Nanobody design against a DUF4406 domain-containing protein

The target is a DUF4406 domain-containing protein from Bacillota, and the binder is a nanobody.

Target sequence: MKKIFASLPMAGKSYAEIRKGQESLLRKAKDILGEPVELIESLFTDAPNGSAPLWYLARSLELLSSADYVIFADGWATARGCRIEHRCAVEYGIKILGEEG

Starting nanobody: EVQLVESGGGLVEAGGSLRLSCVASGLSIRHYSMAWFRQVPGQEREFVSHITSSDGDTYYADSVKGRFTISRDNAKNAMYLQMNELKPDDTAVYYCAAGYDWIIPIDLASPYGFWGQGTQVTVSS

In silico complex, binder last:
Amino acid sequence: MKKIFASLPMAGKSYAEIRKGQESLLRKAKDILGEPVELIESLFTDAPNGSAPLWYLARSLELLSSADYVIFADGWATARGCRIEHRCAVEYGIKILGEEG
Amino acid sequence: EVQLVESGGGLVEAGGSLRLSCVASGLSIRHYSMAWFRQVPGQEREFVSHITSSDGDTYYADSVKGRFTISRDNAKNAMYLQMNELKPDDTAVYYCAAGYDWIIPIDLASPYGFWGQGTQVTVSS
């Protein structure tokens, strides 16, 4: 099953709002690929207290490195974490779904 | 030792107002995102409001939006919740909480590492 990393702006959003965005992106990924897909879990509700924002980004980048594909939500470029994840996908050759040069 | 101490709770009639305070010691709140949660016995803690440390951006649960206002005063090391147009459904123990910036999701209790002991708010009909 293809592993999908979903990158979307999360600031100021509830758990339910983030989950809806992830599920929408997963459906889009399935439609593009035409095969079974699974979402890489990237909500860190079990992170130790005191974890810095960069810790969360580092954890996300670790998960991105294991992805078969990454998919970005509309508006991703407005979020710092999404911009960094996108740059890493481009520079390290992780395939980005839905982006046509 | 980090302590968060809530005050300002009490009994108020429906339609009334209360202002809750959370005073911190052992940490400087200017470096923390702060939040209010509330809890009715037998239920999970419910998100009420969140204020970031960096931009001072505020967020509210739909059930309180437009009636409650979160604010902070870093010089006094204090956070506040102004509660207007109170309803019986607002009856709960209110907790202040602190976490590092970029708490995601903002409405789950687990990312917050520092908690007060709570202050009771009771709204009579």

The target site combines loop residues (Met10 to Ser14, Leu43 to Thr45 and Asn49 to Ala52) with helical ones (Tyr15, Ile18, Pro53, Tyr56 and Arg80). Numbering is sequential along each chain, and changes lie in the nanobody's CDR3 loop unless noted. All structures and effects on binding come from computed models of the complex, and none is measured. The starting design has no reliable modelled placement on the target, and each variant is built from, and compared with, the best design so far.

1. Changing leucine 108 to phenylalanine and serine 110 to isoleucine is computed to be unfavorable. Both add hydrophobic bulk, but neither version of the nanobody docks reliably, so contacts cannot explain the result. The starting design is kept.

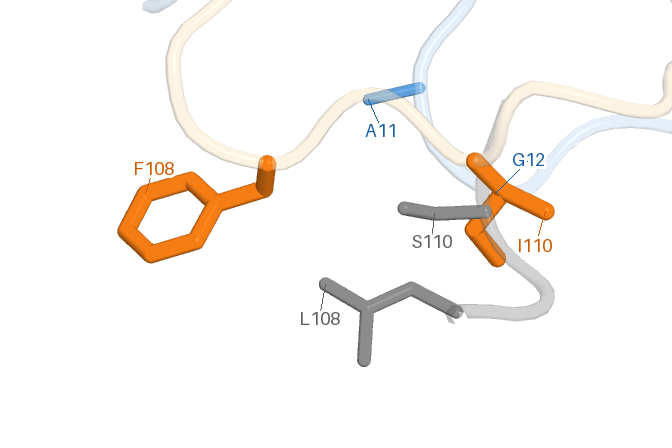
Serine 110 to isoleucine and leucine 108 to phenylalanine near target Ala11 and Gly12, with the old binder laid onto the new pose, old side chains gray, new ones orange and target residues blue. Throughout, dashed lines are the polar contacts of just the one model drawn; the description keeps to bonds found in a majority of the models.

2. A variant taking glycine 99 to asparagine, aspartate 107 to glutamate and leucine 108 to tyrosine scores below the starting design. Every side chain grows and the acidic charge is preserved, but the placement remains too uncertain to interpret. The changes are dropped.

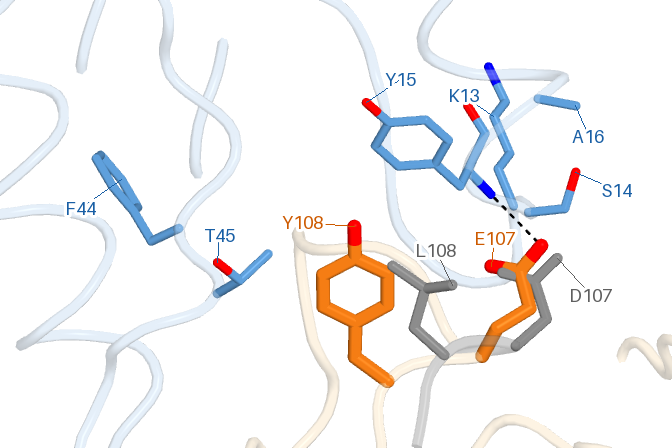
Aspartate 107 to glutamate and leucine 108 to tyrosine, with target Lys13 to Ala16, Phe44 and Thr45.

3. Converting aspartate 107 to glycine and proline 111 to phenylalanine is expected to hurt. Both could loosen the loop's backbone, though there is still no dependable complex in which to check this. The starting design stands.

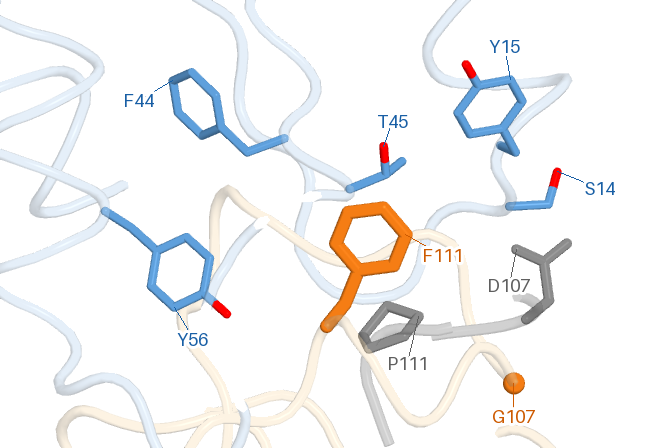
Proline 111 to phenylalanine and aspartate 107 to glycine, with target Tyr15, Phe44 and Tyr56.

4. Changing tryptophan 102 to glutamate is predicted to stabilize the complex. Where the tryptophan design has no settled position, Glu102 lies against target Arg80 and forms a salt bridge with it. Pairing a carboxylate with this positive side chain plausibly anchors the loop, and the variant becomes the best design so far.

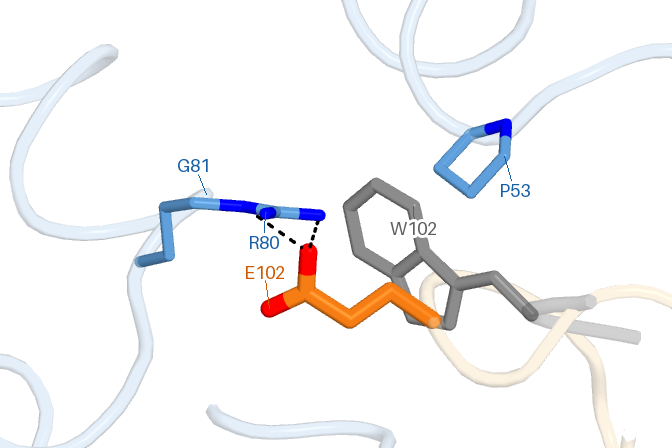
Tryptophan 102 to glutamate, with target Pro53 and Arg80.

5. Together, proline 105 to valine and glycine 113 to alanine are predicted to boost binding. Val105 keeps the proline's contacts with target Tyr15 and Ile18 and adds Ser14. Gly113 only grazes target Gly50, whereas Ala113 rests against it and makes a backbone-to-backbone hydrogen bond. Binder Ser110 also gains target Thr45, while binder Tyr59 loses its packing against Gly12. A closer fit at either changed position could account for the gain, and both changes are carried forward.

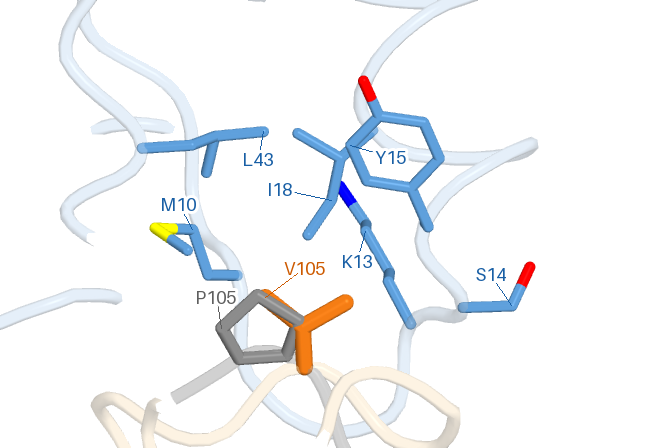
Proline 105 to valine, with target Ser14, Tyr15 and Ile18.

6. The pairing of isoleucine 106 to valine with leucine 108 to phenylalanine is computed to be unfavorable. Val106 retains the contacts with target Gly12 and Lys13 and adds Ser14, while Phe108 covers Tyr15 and Thr45, where leucine merely brushes Tyr15. However, the nanobody shifts: its Glu102 leaves target Pro53, and its Ile103 leaves Pro53 and Tyr56. These losses seem to outweigh new hydrogen bonds to Gly12 and Ser14, and neither change is kept.

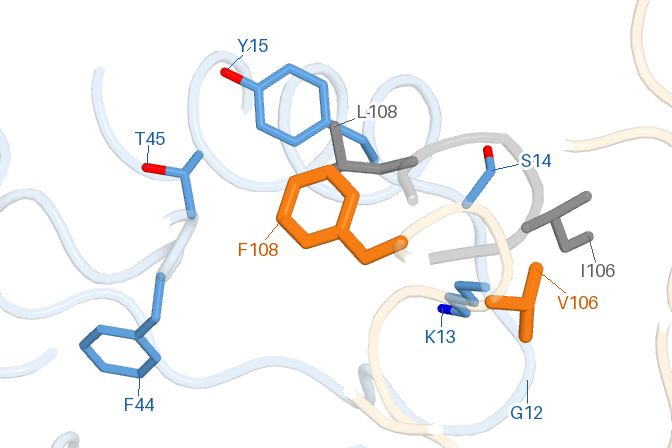
Isoleucine 106 to valine and leucine 108 to phenylalanine, with target Gly12 to Tyr15 and Thr45.

7. Changing tyrosine 100 to methionine and aspartate 101 to alanine is predicted to destabilize the complex severely. Tyr100 lies against target Ala52 and Pro53, whereas Asp101 only skims Ala11 and Gly12. The variant has no reliable placement and is discarded. Losing an aromatic ring beside a proline is a plausible cause, although Asp101 might also support the loop's shape.

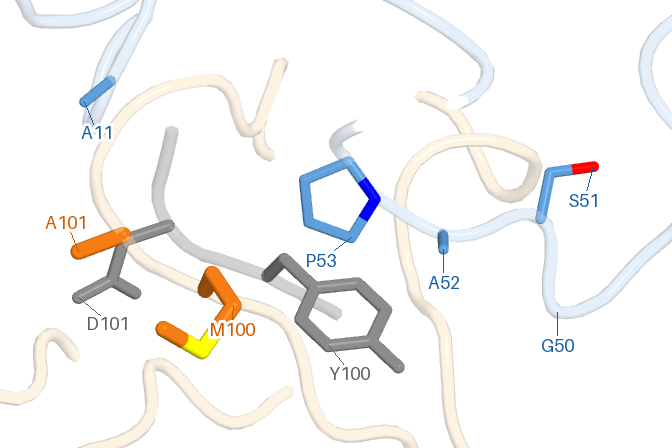
Tyrosine 100 to methionine and aspartate 101 to alanine, with target Ala11, Ala52 and Pro53.

8. With leucine 108 to valine and alanine 113 to leucine, the nanobody scores far below the best design so far. Leu108 has only marginal contact with target Tyr15, but Ala113 is close enough to Gly50 for their backbones to hydrogen-bond. A leucine might crowd that approach, though the variant docks too uncertainly to show it. Both changes are rejected.

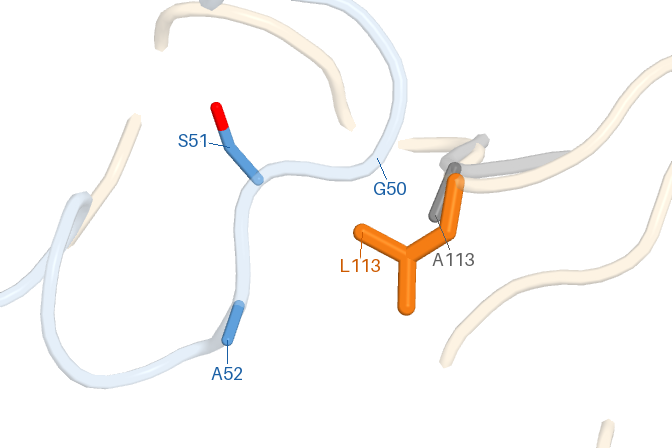
Alanine 113 to leucine near target Gly50 to Ala52, with the variant laid onto the earlier design's pose.

9. Changing tyrosine 100 to lysine, valine 105 to isoleucine and alanine 113 to threonine is expected to hurt badly. This disturbs the contacts with target Ala52 and Pro53, with Ser14, Tyr15 and Ile18, and with Gly50 all at once. No dependable complex remains, so the cost of the new charge cannot be separated from that of the added bulk. Nothing is retained.

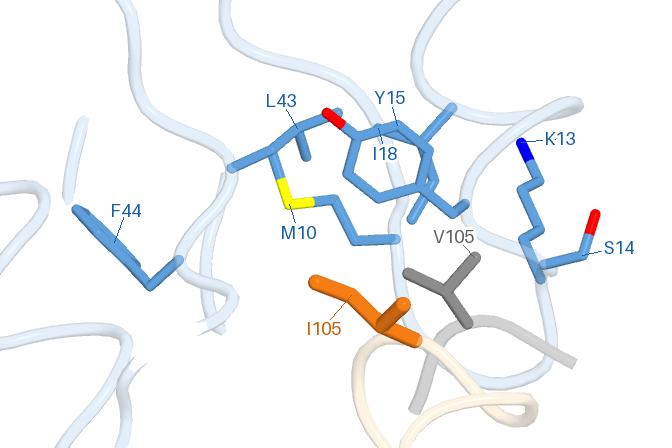
Valine 105 to isoleucine, with target Ser14, Tyr15 and Ile18.

10. A variant combining isoleucine 106 to valine and serine 110 to proline scores about level with the best design so far. Val106 preserves the packing against target Gly12 and Lys13 and the backbone hydrogen bond to Lys13, and adds Ser14. Pro110 meets Thr45 as serine does. Neither change is adopted, but this apparent tolerance of Val106 points to Phe108 as the likelier liability in variant 6.

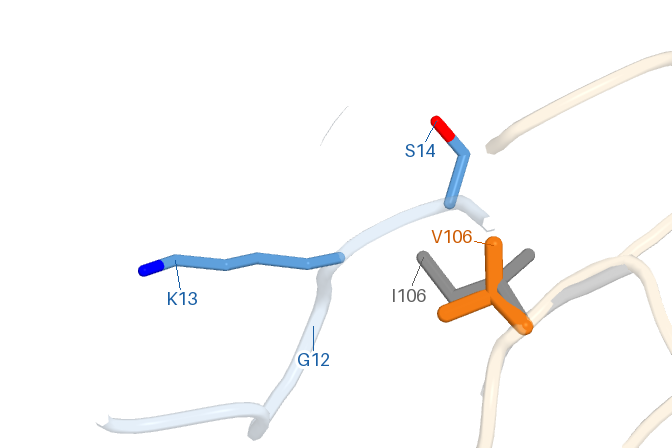
Isoleucine 106 to valine, with target Gly12, Lys13 and Ser14.

11. Changing threonine 52 to glycine, in CDR2, and proline 111 to leucine is computed to be favorable. Binder position 52 has no persistent target contact in either form. Pro111 hardly reaches target Tyr56, while the longer Leu111 settles against it. This hydrophobic contact is the more visible explanation, although an indirect effect of the glycine remains possible. Both changes are carried forward.

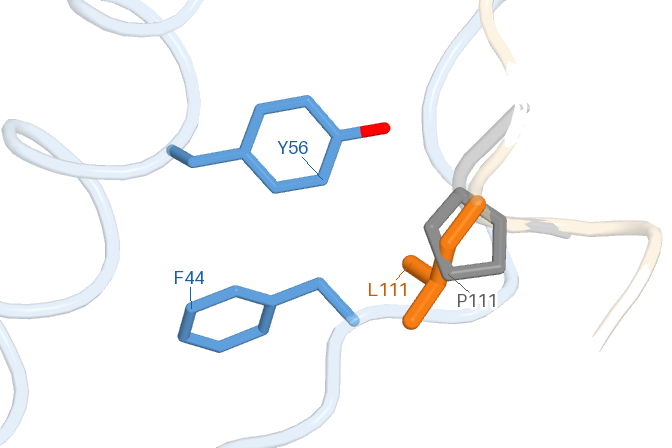
Proline 111 to leucine, with target Phe44 and Tyr56.

12. On its own, valine 105 to methionine is predicted to diminish binding sharply. Valine fits against target Ser14, Tyr15 and Ile18, whereas methionine keeps Tyr15, reaches Leu43 and Tyr56, and hydrogen-bonds to Lys13 backbone to backbone. The nanobody moves, gaining contacts at target Met10, Gly12 and Ser51, but binder Ile103 loses Pro53 and Tyr56, and binder Leu108 loses Tyr15. The longer side chain appears to displace its neighbors, so valine stays.

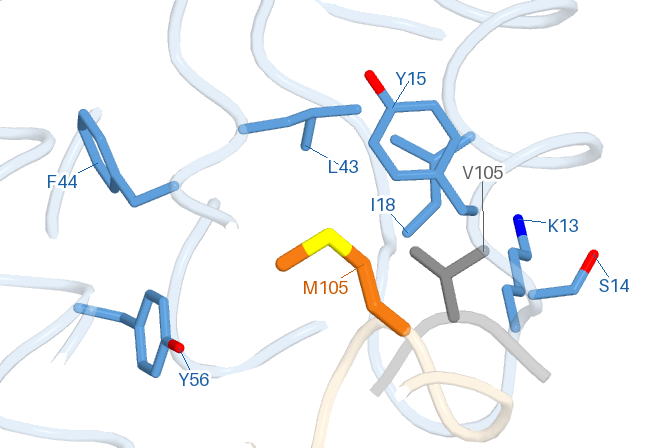
Valine 105 to methionine, with target Tyr15, Ile18, Leu43 and Tyr56.

13. Taking tyrosine 59 to histidine, in CDR2, and aspartate 107 to proline is computed to be highly unfavorable. Tyr59 has just a glancing contact with target Gly12, but Asp107 sits against Ser14 and hydrogen-bonds to the Tyr15 backbone. Proline lacks the carboxylate and restricts the loop, which may explain why a reliable placement is lost. The variant is set aside.

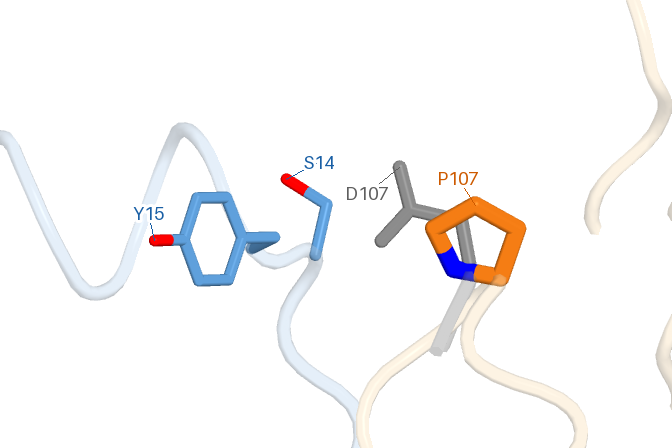
Aspartate 107 to proline, with target Ser14 and Tyr15.

14. Changing tyrosine 59 to arginine and glutamate 102 to tryptophan is predicted to destabilize the complex. Arg59 gains a hydrogen bond to the target Gly12 backbone and a salt bridge with Glu17. Trp102 still contacts Pro53 and Arg80 but cannot form glutamate's salt bridge. Elsewhere, binder Tyr100 gains a hydrogen bond to the target Ser51 backbone, and binder Ala113 loses its packing against Gly50. As in variant 4, Arg80 seems to prefer an acidic partner, and neither change is kept.

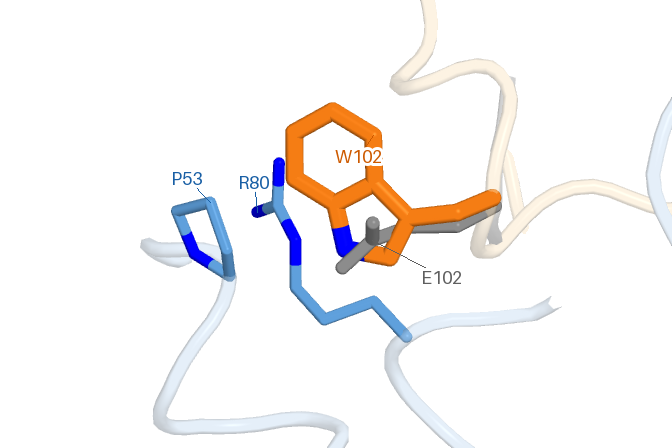
Glutamate 102 to tryptophan, with target Pro53 and Arg80.

15. The combination of isoleucine 103 to valine, leucine 108 to tyrosine and alanine 113 to leucine scores below the best design so far. Val103 keeps target Tyr56 but loses Pro53, Tyr108 adds Thr45 to its Tyr15 contact, and binder Tyr59 gains a hydrogen bond to the Gly12 backbone. Leu113 gives up both packing and hydrogen bonding at target Gly50, only brushing Ser51 and Tyr56. This supports the crowding suspected in variant 8 without isolating it. The changes are dropped.

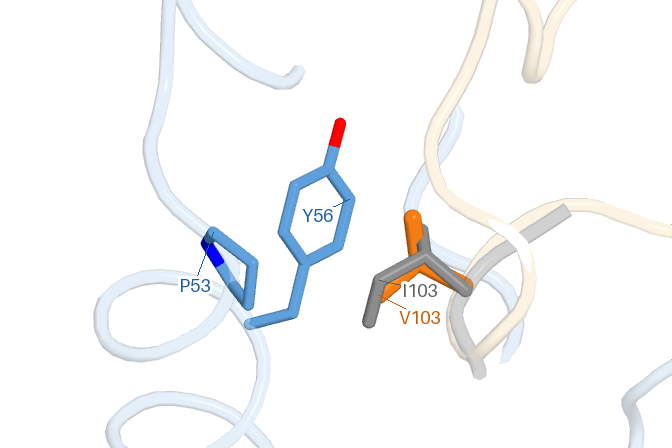
Isoleucine 103 to valine, with target Pro53 and Tyr56.

16. Changing tyrosine 100 to glutamate, aspartate 107 to asparagine and phenylalanine 114 to tyrosine is expected to hurt greatly. The original residues engage target Ala52 and Pro53, Ser14 and Tyr15, and Gly50, respectively. The variant cannot be placed reliably and is discarded. A charge at a packing position, or the loss of one beside the Tyr15 backbone, could each contribute.

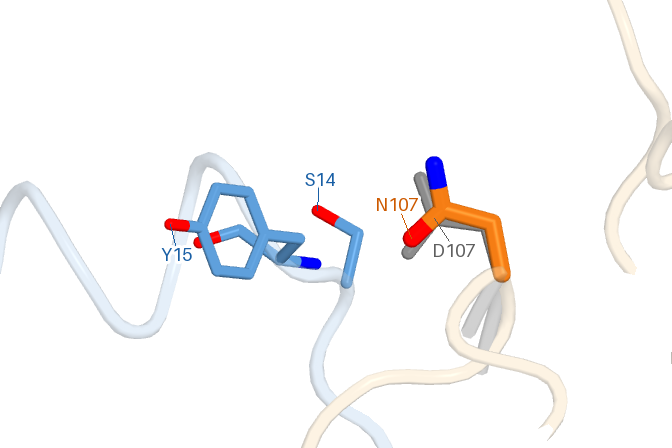
Aspartate 107 to asparagine near target Ser14 and Tyr15, with the variant laid onto the earlier design's pose.

17. Tyrosine 100 to phenylalanine, isoleucine 104 to asparagine and leucine 111 to isoleucine are together predicted to diminish binding greatly. Beforehand, these residues contact target Ala52 and Pro53, Met10 (faintly) and Tyr56, respectively. Afterwards no trustworthy placement remains, even though position 100 is still aromatic. The missing hydroxyl, the polar residue at 104 or the altered branching at 111 may be responsible, and none is retained.

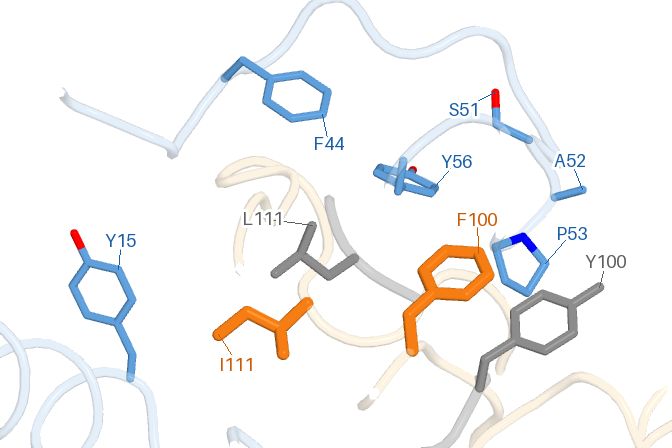
Tyrosine 100 to phenylalanine and leucine 111 to isoleucine, with target Ala52, Pro53 and Tyr56.

18. Changing isoleucine 103 to valine, isoleucine 104 to valine and serine 110 to proline is expected to help. All keep their target partners: Pro53 and Tyr56 for Val103, a faint touch on Met10 for Val104, and Thr45 for Pro110. Binder Tyr59 gains a hydrogen bond to the target Gly12 backbone, as in variant 15. Smaller side chains and a stiffer loop may improve the fit, but no single change can be credited. All are carried forward.

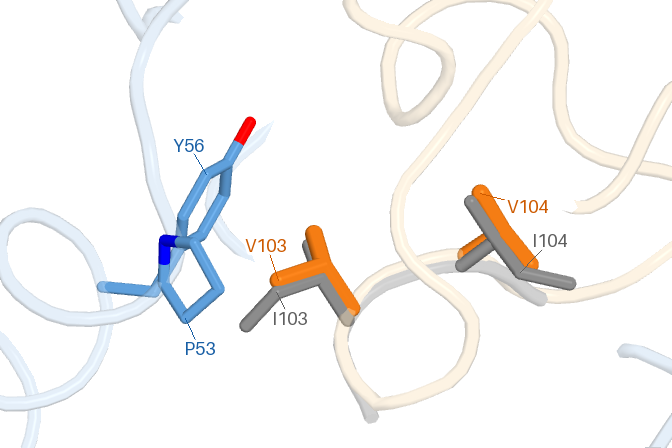
Isoleucine 103 to valine and isoleucine 104 to valine, with target Pro53 and Tyr56.

Variant 18 is the best design overall, scoring far above the start with a confidently predicted interface. It accumulates Gly52, Glu102, Val103, Val104, Val105, Pro110, Leu111 and Ala113.

Final nanobody: EVQLVESGGGLVEAGGSLRLSCVASGLSIRHYSMAWFRQVPGQEREFVSHIGSSDGDTYYADSVKGRFTISRDNAKNAMYLQMNELKPDDTAVYYCAAGYDEVVVIDLAPLYAFWGQGTQVTVSS

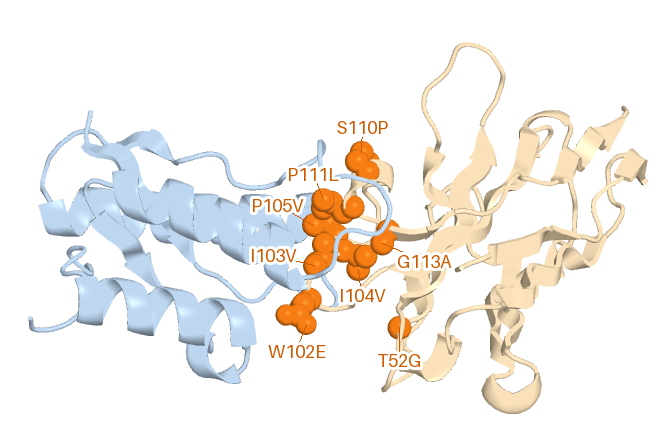
The whole final complex, with the target pale blue, the binder pale orange and side chains that differ from the start as orange spheres.

The predictions favor an interface carried by CDR3, with an acidic residue at binder position 102 facing target Arg80 and compact hydrophobic side chains nearby: Val103 against Pro53 and Tyr56, and Val105 against Ser14, Tyr15 and Ile18. Binder Tyr100 covers target Ala52 and Pro53, Leu108 meets Tyr15, and Pro110 meets Thr45. Leu111 arrives with a predicted gain, though its Tyr56 contact is not among the main ones in the final model.

The target's exposed backbone also calls for partners. Binder Tyr59 hydrogen-bonds to target Gly12, Ile106 to Lys13, Asp107 to Tyr15, and the small Ala113 to Gly50, which Phe114 also contacts. The clearest things to avoid are methionine at 105 and tryptophan at 102. Replacing Tyr100 or Asp107, enlarging Ala113 and placing an aromatic ring at 108 also consistently score lower, though always alongside other changes. Throughout, extra contacts are not predicted to help when they come at the expense of the packing on target Pro53 and Tyr56.